Biochemist: How does a nanobody grip a site made of exposed strands and loops, where greasy side chains lie among charges and backbone groups that need polar partners? The target is a bacterial DUF5675 domain-containing protein.

Target: MDYRLLRINSQLDYSMGAMFTVTTNVHDPGPVIQVRHLCYTLEDEFREVKVRKETRISSGTYELKLRTEGLLNSRYQLRFNDIHEGMIWLQNVPNFKWIYLHCGNDDDDTDGCILVGSYLRLNKVLNSRTTYRAIYPGIVENIKSGPTYLEIVDYDTPPTPVT

Starting nanobody: QVQLVESGGGLVQAGGSLRLSCAASESPIIGYVVGWFRQAPGPEREFVATIIIILGLTYYRNSVKGRFTISRDNAKNTVYLQMNNMKPEDTAVYYCAAARLTPYITEESYVYWGQGTQVTVSS

Predicted complex (target, then binder):
Amino acid sequence: MDYRLLRINSQLDYSMGAMFTVTTNVHDPGPVIQVRHLCYTLEDEFREVKVRKETRISSGTYELKLRTEGLLNSRYQLRFNDIHEGMIWLQNVPNFKWIYLHCGNDDDDTDGCILVGSYLRLNKVLNSRTTYRAIYPGIVENIKSGPTYLEIVDYDTPPTPVT
Amino acid sequence: QVQLVESGGGLVQAGGSLRLSCAASESPIIGYVVGWFRQAPGPEREFVATIIIILGLTYYRNSVKGRFTISRDNAKNTVYLQMNNMKPEDTAVYYCAAARLTPYITEESYVYWGQGTQVTVSS
Repeated sequence: MDYRLLRINSQLDYSMGAMFTVTTNVHDPGPVIQVRHLCYTLEDEFREVKVRKETRISSGTYELKLRTEGLLNSRYQLRFNDIHEGMIWLQNVPNFKWIYLHCGNDDDDTDGCILVGSYLRLNKVLNSRTTYRAIYPGIVENIKSGPTYLEIVDYDTPPTPVT
Repeated sequence: QVQLVESGGGLVQAGGSLRLSCAASESPIIGYVVGWFRQAPGPEREFVATIIIILGLTYYRNSVKGRFTISRDNAKNTVYLQMNNMKPEDTAVYYCAAARLTPYITEESYVYWGQGTQVTVSS
């Protein structure tokens, strides 16, 4: 099972998207395609030239793994002690070290991370904690079952810095 | 109502390549799943390849996987089928078809059809 994040709206200080699962019967004779919306996403985006490397991450395909170290992991172990098995961690992100799917409504201190929520308002995702609890177990189960990927696809037109 | 027009069919030698185009009008294709189907003389049309336009996800009939590539150009409202290493059994009328993007899509979901373009592979 693969995950898709479709970026649909970019502003000067945030990027909004929607995340889906897609399952298909890949055997002949024909397709059976199931598309399920999982959540909306928010990514923080700063417009400073240098900060572009520290805002949203590049589009592309990233393997997901669990990271069981660091302060955010410890915080999530306490906050979600009934379900937490590690942070959902994107692998090999250019120019970023620790990129996660996690909860939060607006500006988190971890630049480039992907916040999840049930709906969008202005520059925020809402019901982030509830949404995270809903989607986390399924993603973790897939990660534990084998290589799991998130593909990020750009359908937005990010603002261009002024010259 | 989306309208579809195929082009690019013709005669090709075995091992050769063709590129089919499916130009869409009257609606943007971004809200659709677009596919290619083919019909040789004989029974029913068979699925070849499909793409979920907004997601860029592609799926292929096993017999064409690795030889055919479906792609899209949203700015031109067009879907392509690049057919490489063609074989005589690829000879058929190729149809472009579209389904509205819904949570559950089967072959019966493709209700918008082009008129087809003939592809002939000689040995």

Structural biologist: Every structure and binding effect here is a prediction and may be mistaken. Numbering runs sequentially along each chain, with no antibody scheme. At the start, the binder's CDR2 covers target Leu6, Phe20, Val22 and Tyr155, while CDR3 pairs its backbone with target Ile33 and Val35.

Biochemist: The first trial combines Thr106Val and Glu107Tyr in CDR3. Both old residues graze target Pro31, and the glutamate also grazes Gly30. Should I expect a boost in binding?

Structural biologist: Yes, a boost is predicted, and this becomes the current lead. Val106 packs against target Val32 and Tyr107 against Pro29 and Gly30, while binder Phe47 gains backbone hydrogen bonds to that loop. Less polar side chains probably suit this nonpolar stretch, though neither edit can take sole credit.

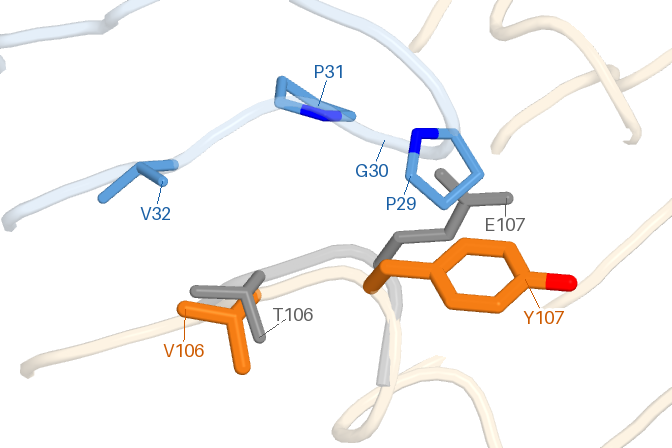
Thr106Val and Glu107Tyr beside target Pro29 to Val32, with old side chains gray, new ones orange and target residues blue. The close-ups each come from a single predicted structure, whose polar contacts are dashed; the text follows the consensus of the predictions, so the two can differ.

Biochemist: Take Val33Phe in CDR1, Thr50Phe in CDR2 and Tyr107Leu. Binder Val33 and Thr50 brush target Ile33, Thr50 also brushes Pro31, and Tyr107 rests on Pro29 and Gly30. Would skipping this variant mean missing a better binder?

Structural biologist: No, predicted binding falls sharply. No reliable binding arrangement emerges, so crowding by the added rings is only a guess.

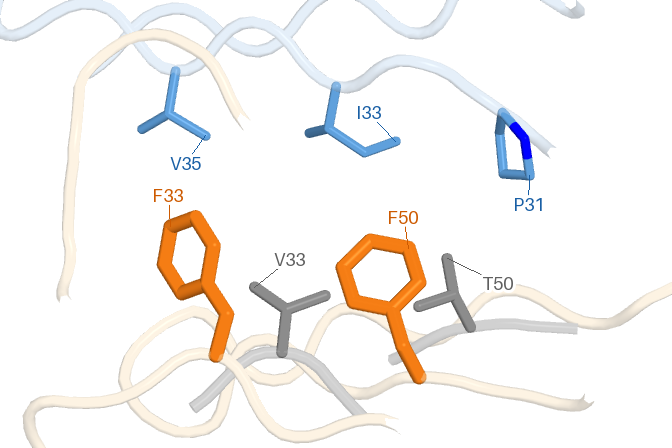
Val33Phe and Thr50Phe near target Pro31, Ile33 and Val35.

Biochemist: Rate Val33Ile alone, replacing that same valine at the edge of target Ile33.

Structural biologist: Neutral, most likely, so it is left out. The longer side chain now packs against target Ile33, but the extra contact seems to add little.

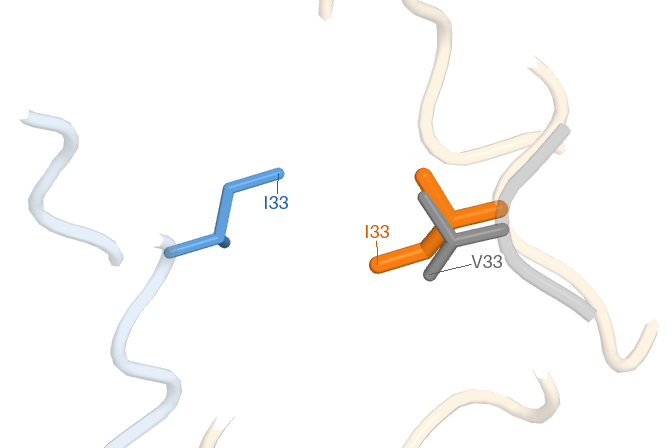
The binder's Val33Ile edit beside target Ile33.

Biochemist: Ile52 in CDR2 leans on target Val22. Might Ile52Tyr bind more poorly?

Structural biologist: Yes, poorer binding is expected. The tyrosine reaches target Ile33 and Val35 instead, while binder Ile54 loses its packing on target Tyr155 and binder Tyr59 leaves Val22. The ring may displace its neighbors, so the isoleucine stays.

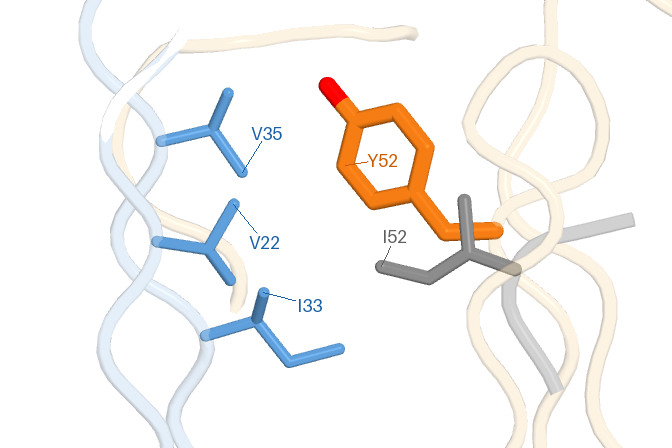
Ile52Tyr among target Val22, Ile33 and Val35.

Biochemist: Pro103 in CDR3 shares a backbone hydrogen bond with target Val35. Should I prioritize Pro103Gly?

Structural biologist: There is no particular reason to; predicted binding is about the same. Glycine keeps the bond, which suggests the proline ring is dispensable. The current lead stands.

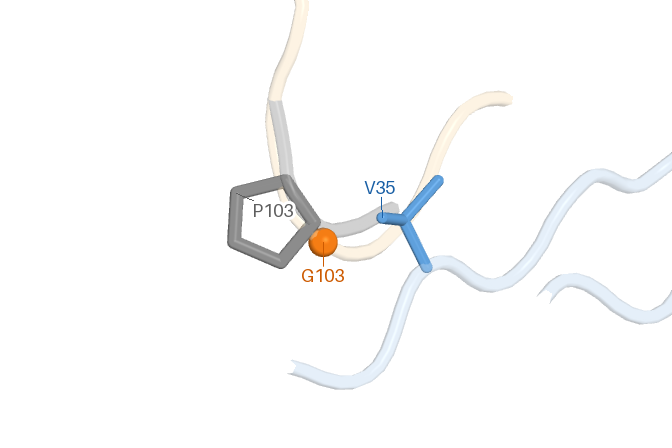
Pro103Gly beside target Val35.

Biochemist: Gly56 in CDR2 has no lasting contact with the target. Should I expect Gly56Asn to strengthen binding?

Structural biologist: Yes, a gain is likely, and it joins the current lead. Asn56 hydrogen-bonds to target Glu151, and the backbones of binder Ile54 and Leu55 gain bonds to target Tyr155 and Arg4. An amide can donate to a carboxylate, and that link may help seat the whole loop.

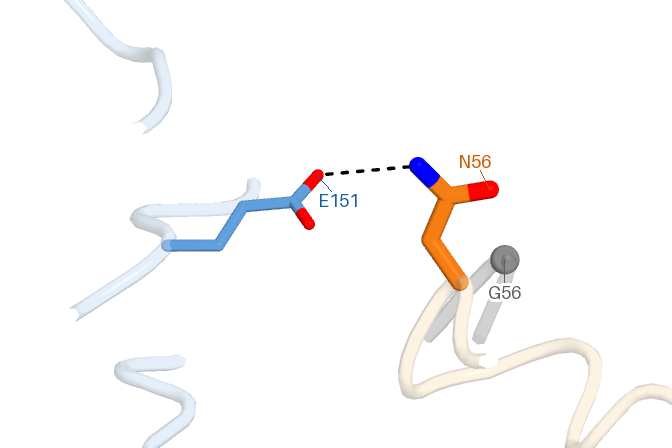
Gly56Asn with target Glu151.

Biochemist: Val34 in CDR1 also lacks a steady target contact. Would dropping Val34Leu cost me a better binder?

Structural biologist: No, it should bind about the same, and it isn't kept. Leucine doesn't engage the target either, presumably why the swap matters little.

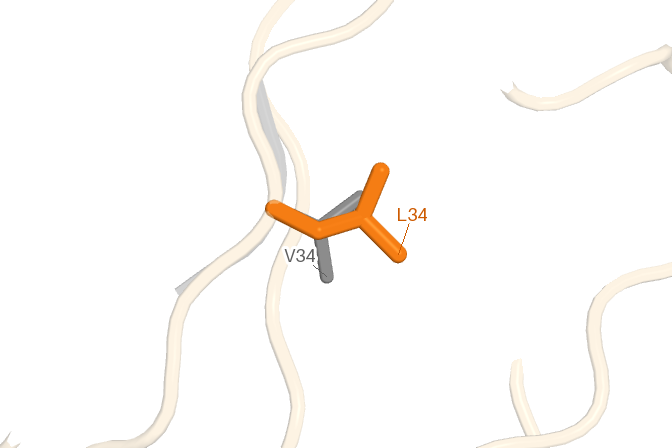
Val34Leu, with no target residue close enough to draw.

Biochemist: Rate Thr102Ser in CDR3, where the threonine only skims target Val35.

Structural biologist: Probably neutral, leaving the current lead as it is. Serine skims the same residue, so the missing methyl apparently contributes little.

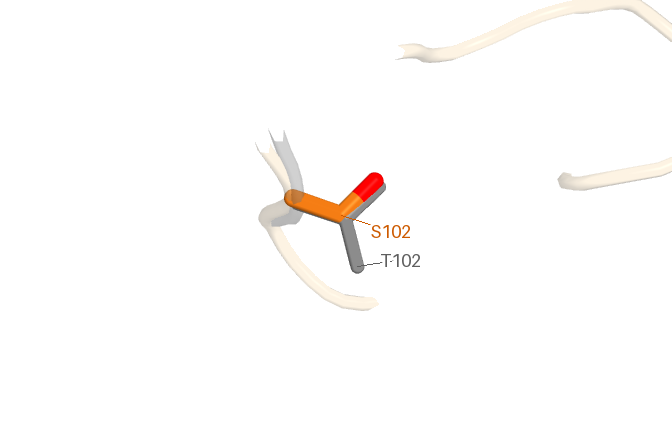
Thr102Ser, with no target residue within drawing range.

Biochemist: Consider Asn56Phe with Tyr59His in CDR2. Asn56 bonds to target Glu151, while Tyr59 hydrogen-bonds to target Asp2 and packs against Val22 and Thr24. Might this pair bind more poorly?

Structural biologist: Yes, weaker binding is predicted, and it is set aside. Phe56 finds no steady partner, His59 bonds and packs with target Thr24 alone, and the backbone bonds from binder Ile54 and Leu55 vanish. Phenylalanine cannot replace the amide's hydrogen bond, a plausible cause, though the edits aren't separated.

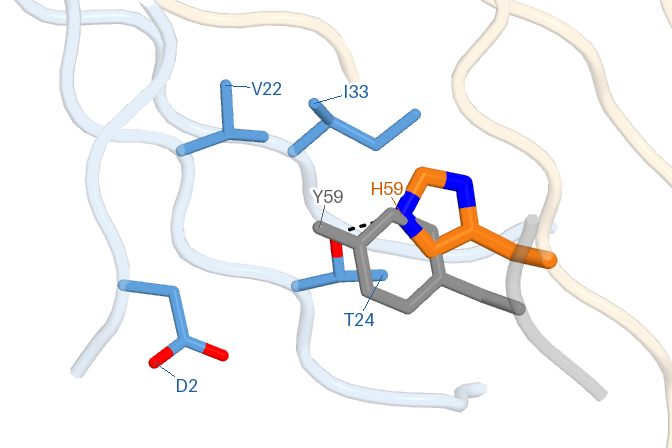
Tyr59His near target Asp2, Val22, Thr24 and Ile33.

Biochemist: Should I prioritize Ile52Asp with Pro103Ile? Binder Ile52 now lightly touches target Val22, Ile33 and Val35, and Pro103 has its backbone bond to Val35.

Structural biologist: No, predicted binding drops steeply, and the complex cannot be modelled with confidence. Burying a carboxylate among those nonpolar residues would be costly, but the isoleucine at 103 could also be responsible.

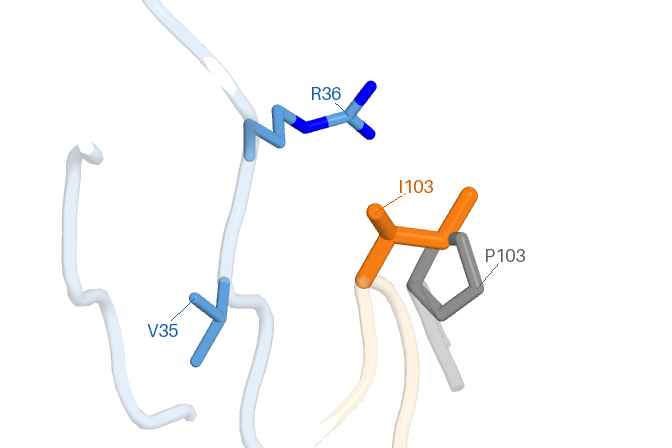
Pro103Ile near target Val35 and Arg36.

Biochemist: What about Tyr59Thr with Tyr110Phe? Binder Tyr59 contacts target Asp2, Val22 and Thr24, and Tyr110 in CDR3 brushes target Pro31 and Ile33. Should I expect a boost?

Structural biologist: No, expect little change; neither is kept. Thr59 retains only the packing on target Thr24, and Phe110 has no persistent contact. Neither tyrosine hydroxyl looks essential.

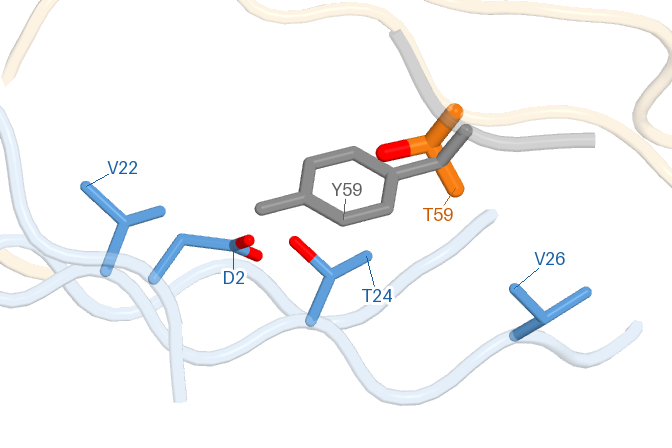
Tyr59Thr near target Asp2, Val22, Thr24 and Val26.

Biochemist: In CDR2, Ile53 grazes target Tyr155, while Ile54 packs against Leu6 and Tyr155 and bonds to the latter through its backbone. Would omitting Ile53Met with Ile54Leu mean missing a better binder?

Structural biologist: No, binding is predicted to be similar, so the current lead holds. Met53 makes no steady contact, and Leu54 keeps the packing without the bond. Binder Asn56 also loses its bond to target Glu151, so that link alone may not explain its earlier benefit.

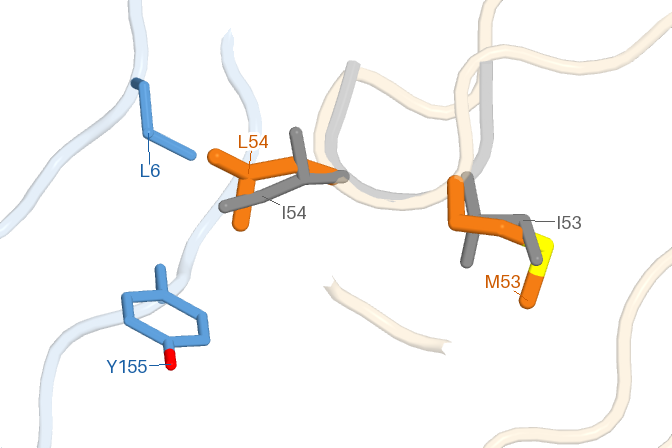
Ile53Met and Ile54Leu near target Leu6 and Tyr155.

Biochemist: Rate Tyr59Leu, again replacing the ring that meets target Asp2, Val22 and Thr24.

Structural biologist: Neutral, in all likelihood, and not adopted. Leu59 packs against target Thr24 and Val26, without the Asp2 bond. This position's tolerance hints that Asn56Phe drove the decline seen alongside Tyr59His.

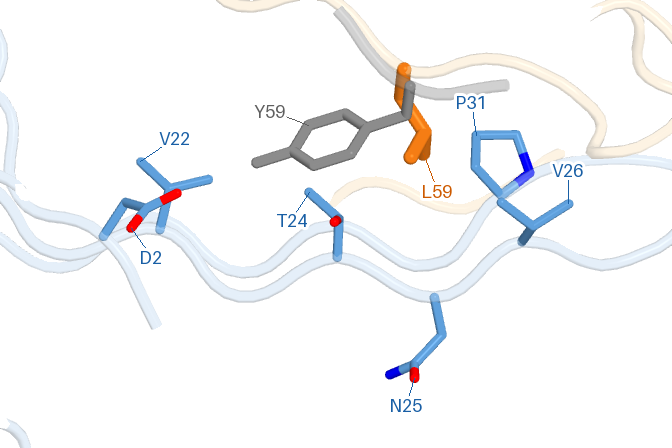
Tyr59Leu near target Asp2, Val22, Thr24, Asn25, Val26 and Pro31.

Biochemist: Take Leu57Asn, Thr102Ser and Tyr104Arg together. Leu57 in CDR2 lies against target Asp2, Arg4 and Val22. In CDR3, Thr102 skims target Val35, and Tyr104 packs against Val32 and Gln34. Might this variant bind more poorly?

Structural biologist: No, it should bind better, and it becomes the current lead. Asn57 hydrogen-bonds to target Asp2 while still packing on Arg4 and Val22. Ser102 and Arg104 touch the target only lightly, and binder Glu46 no longer sits close to target Asp28, a like charge. An amide plausibly suits the charged Asp2 and Arg4 better than leucine does, but its share isn't isolated.

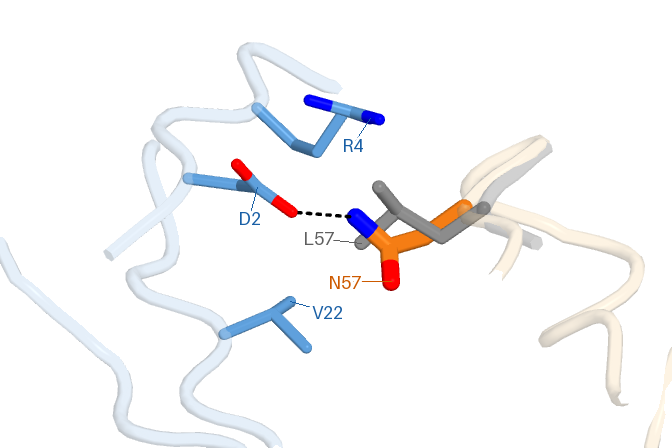
Leu57Asn with target Asp2, Arg4 and Val22.

Biochemist: Should I prioritize Gly31Asn and Val34Leu in CDR1 with Arg100Glu in CDR3? None of the old residues steadily touches the target.

Structural biologist: No, predicted binding falls a long way. The new residues make no steady contact either, but binder Asn57 loses its bond to target Asp2, and binder Glu46 again approaches target Asp28. Val34Leu alone looked harmless earlier, so I suspect altered loop shape or the charge reversal; direct contacts don't explain it.

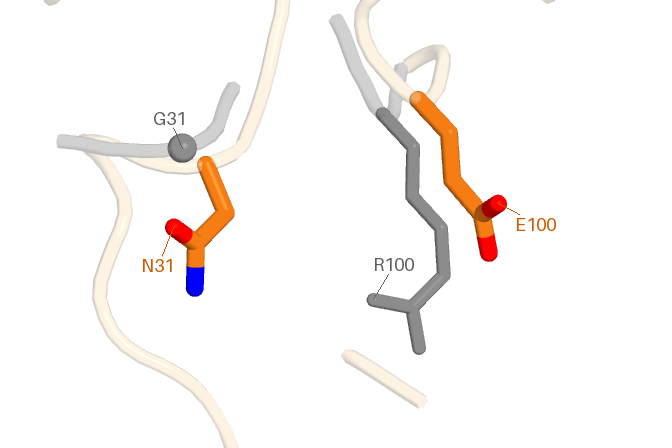
Gly31Asn and Arg100Glu, with no target residue near enough to show.

Biochemist: Which design comes out best, and what does this target want?

Structural biologist: The best carries Gly56Asn, Leu57Asn, Thr102Ser, Tyr104Arg, Thr106Val and Glu107Tyr. It is predicted to bind far better than the start, with a confidently modelled interface.

Final nanobody: QVQLVESGGGLVQAGGSLRLSCAASESPIIGYVVGWFRQAPGPEREFVATIIIILNNTYYRNSVKGRFTISRDNAKNTVYLQMNNMKPEDTAVYYCAAARLSPRIVYESYVYWGQGTQVTVSS

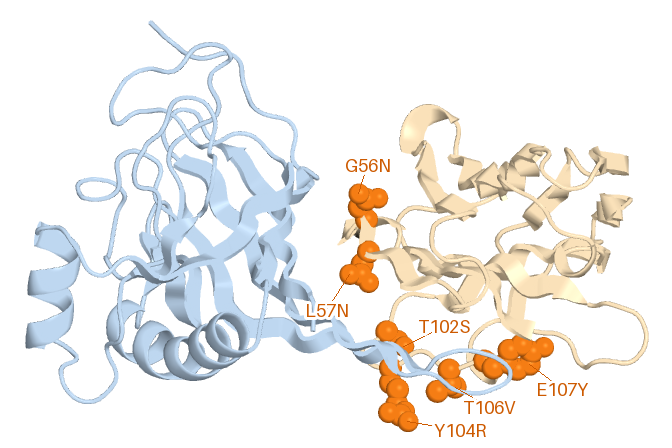
The final complex, with the target pale blue, the binder pale orange and side chains that differ from the start as orange spheres.

Structural biologist: The predictions favor aliphatic side chains at binder 52, 54 and 55, covering target Val22, Leu6, Phe20 and Tyr155. Beside them, they favor amides at binder 56 and 57, facing target Glu151 and Asp2. The backbone at binder 103 and 105 pairs with target Val35 and Ile33, while binder Phe47, Val106 and Tyr107 supply nonpolar surface for target Pro29 to Val32. Binder positions 59 and 102 are more forgiving.

They disfavor tyrosine at binder 52. With less certainty, because these edits came in groups, they also argue against aspartate at 52, isoleucine at 103, phenylalanine at 33, 50 or 56, and changing Gly31 and Arg100 merely because they make no steady contact.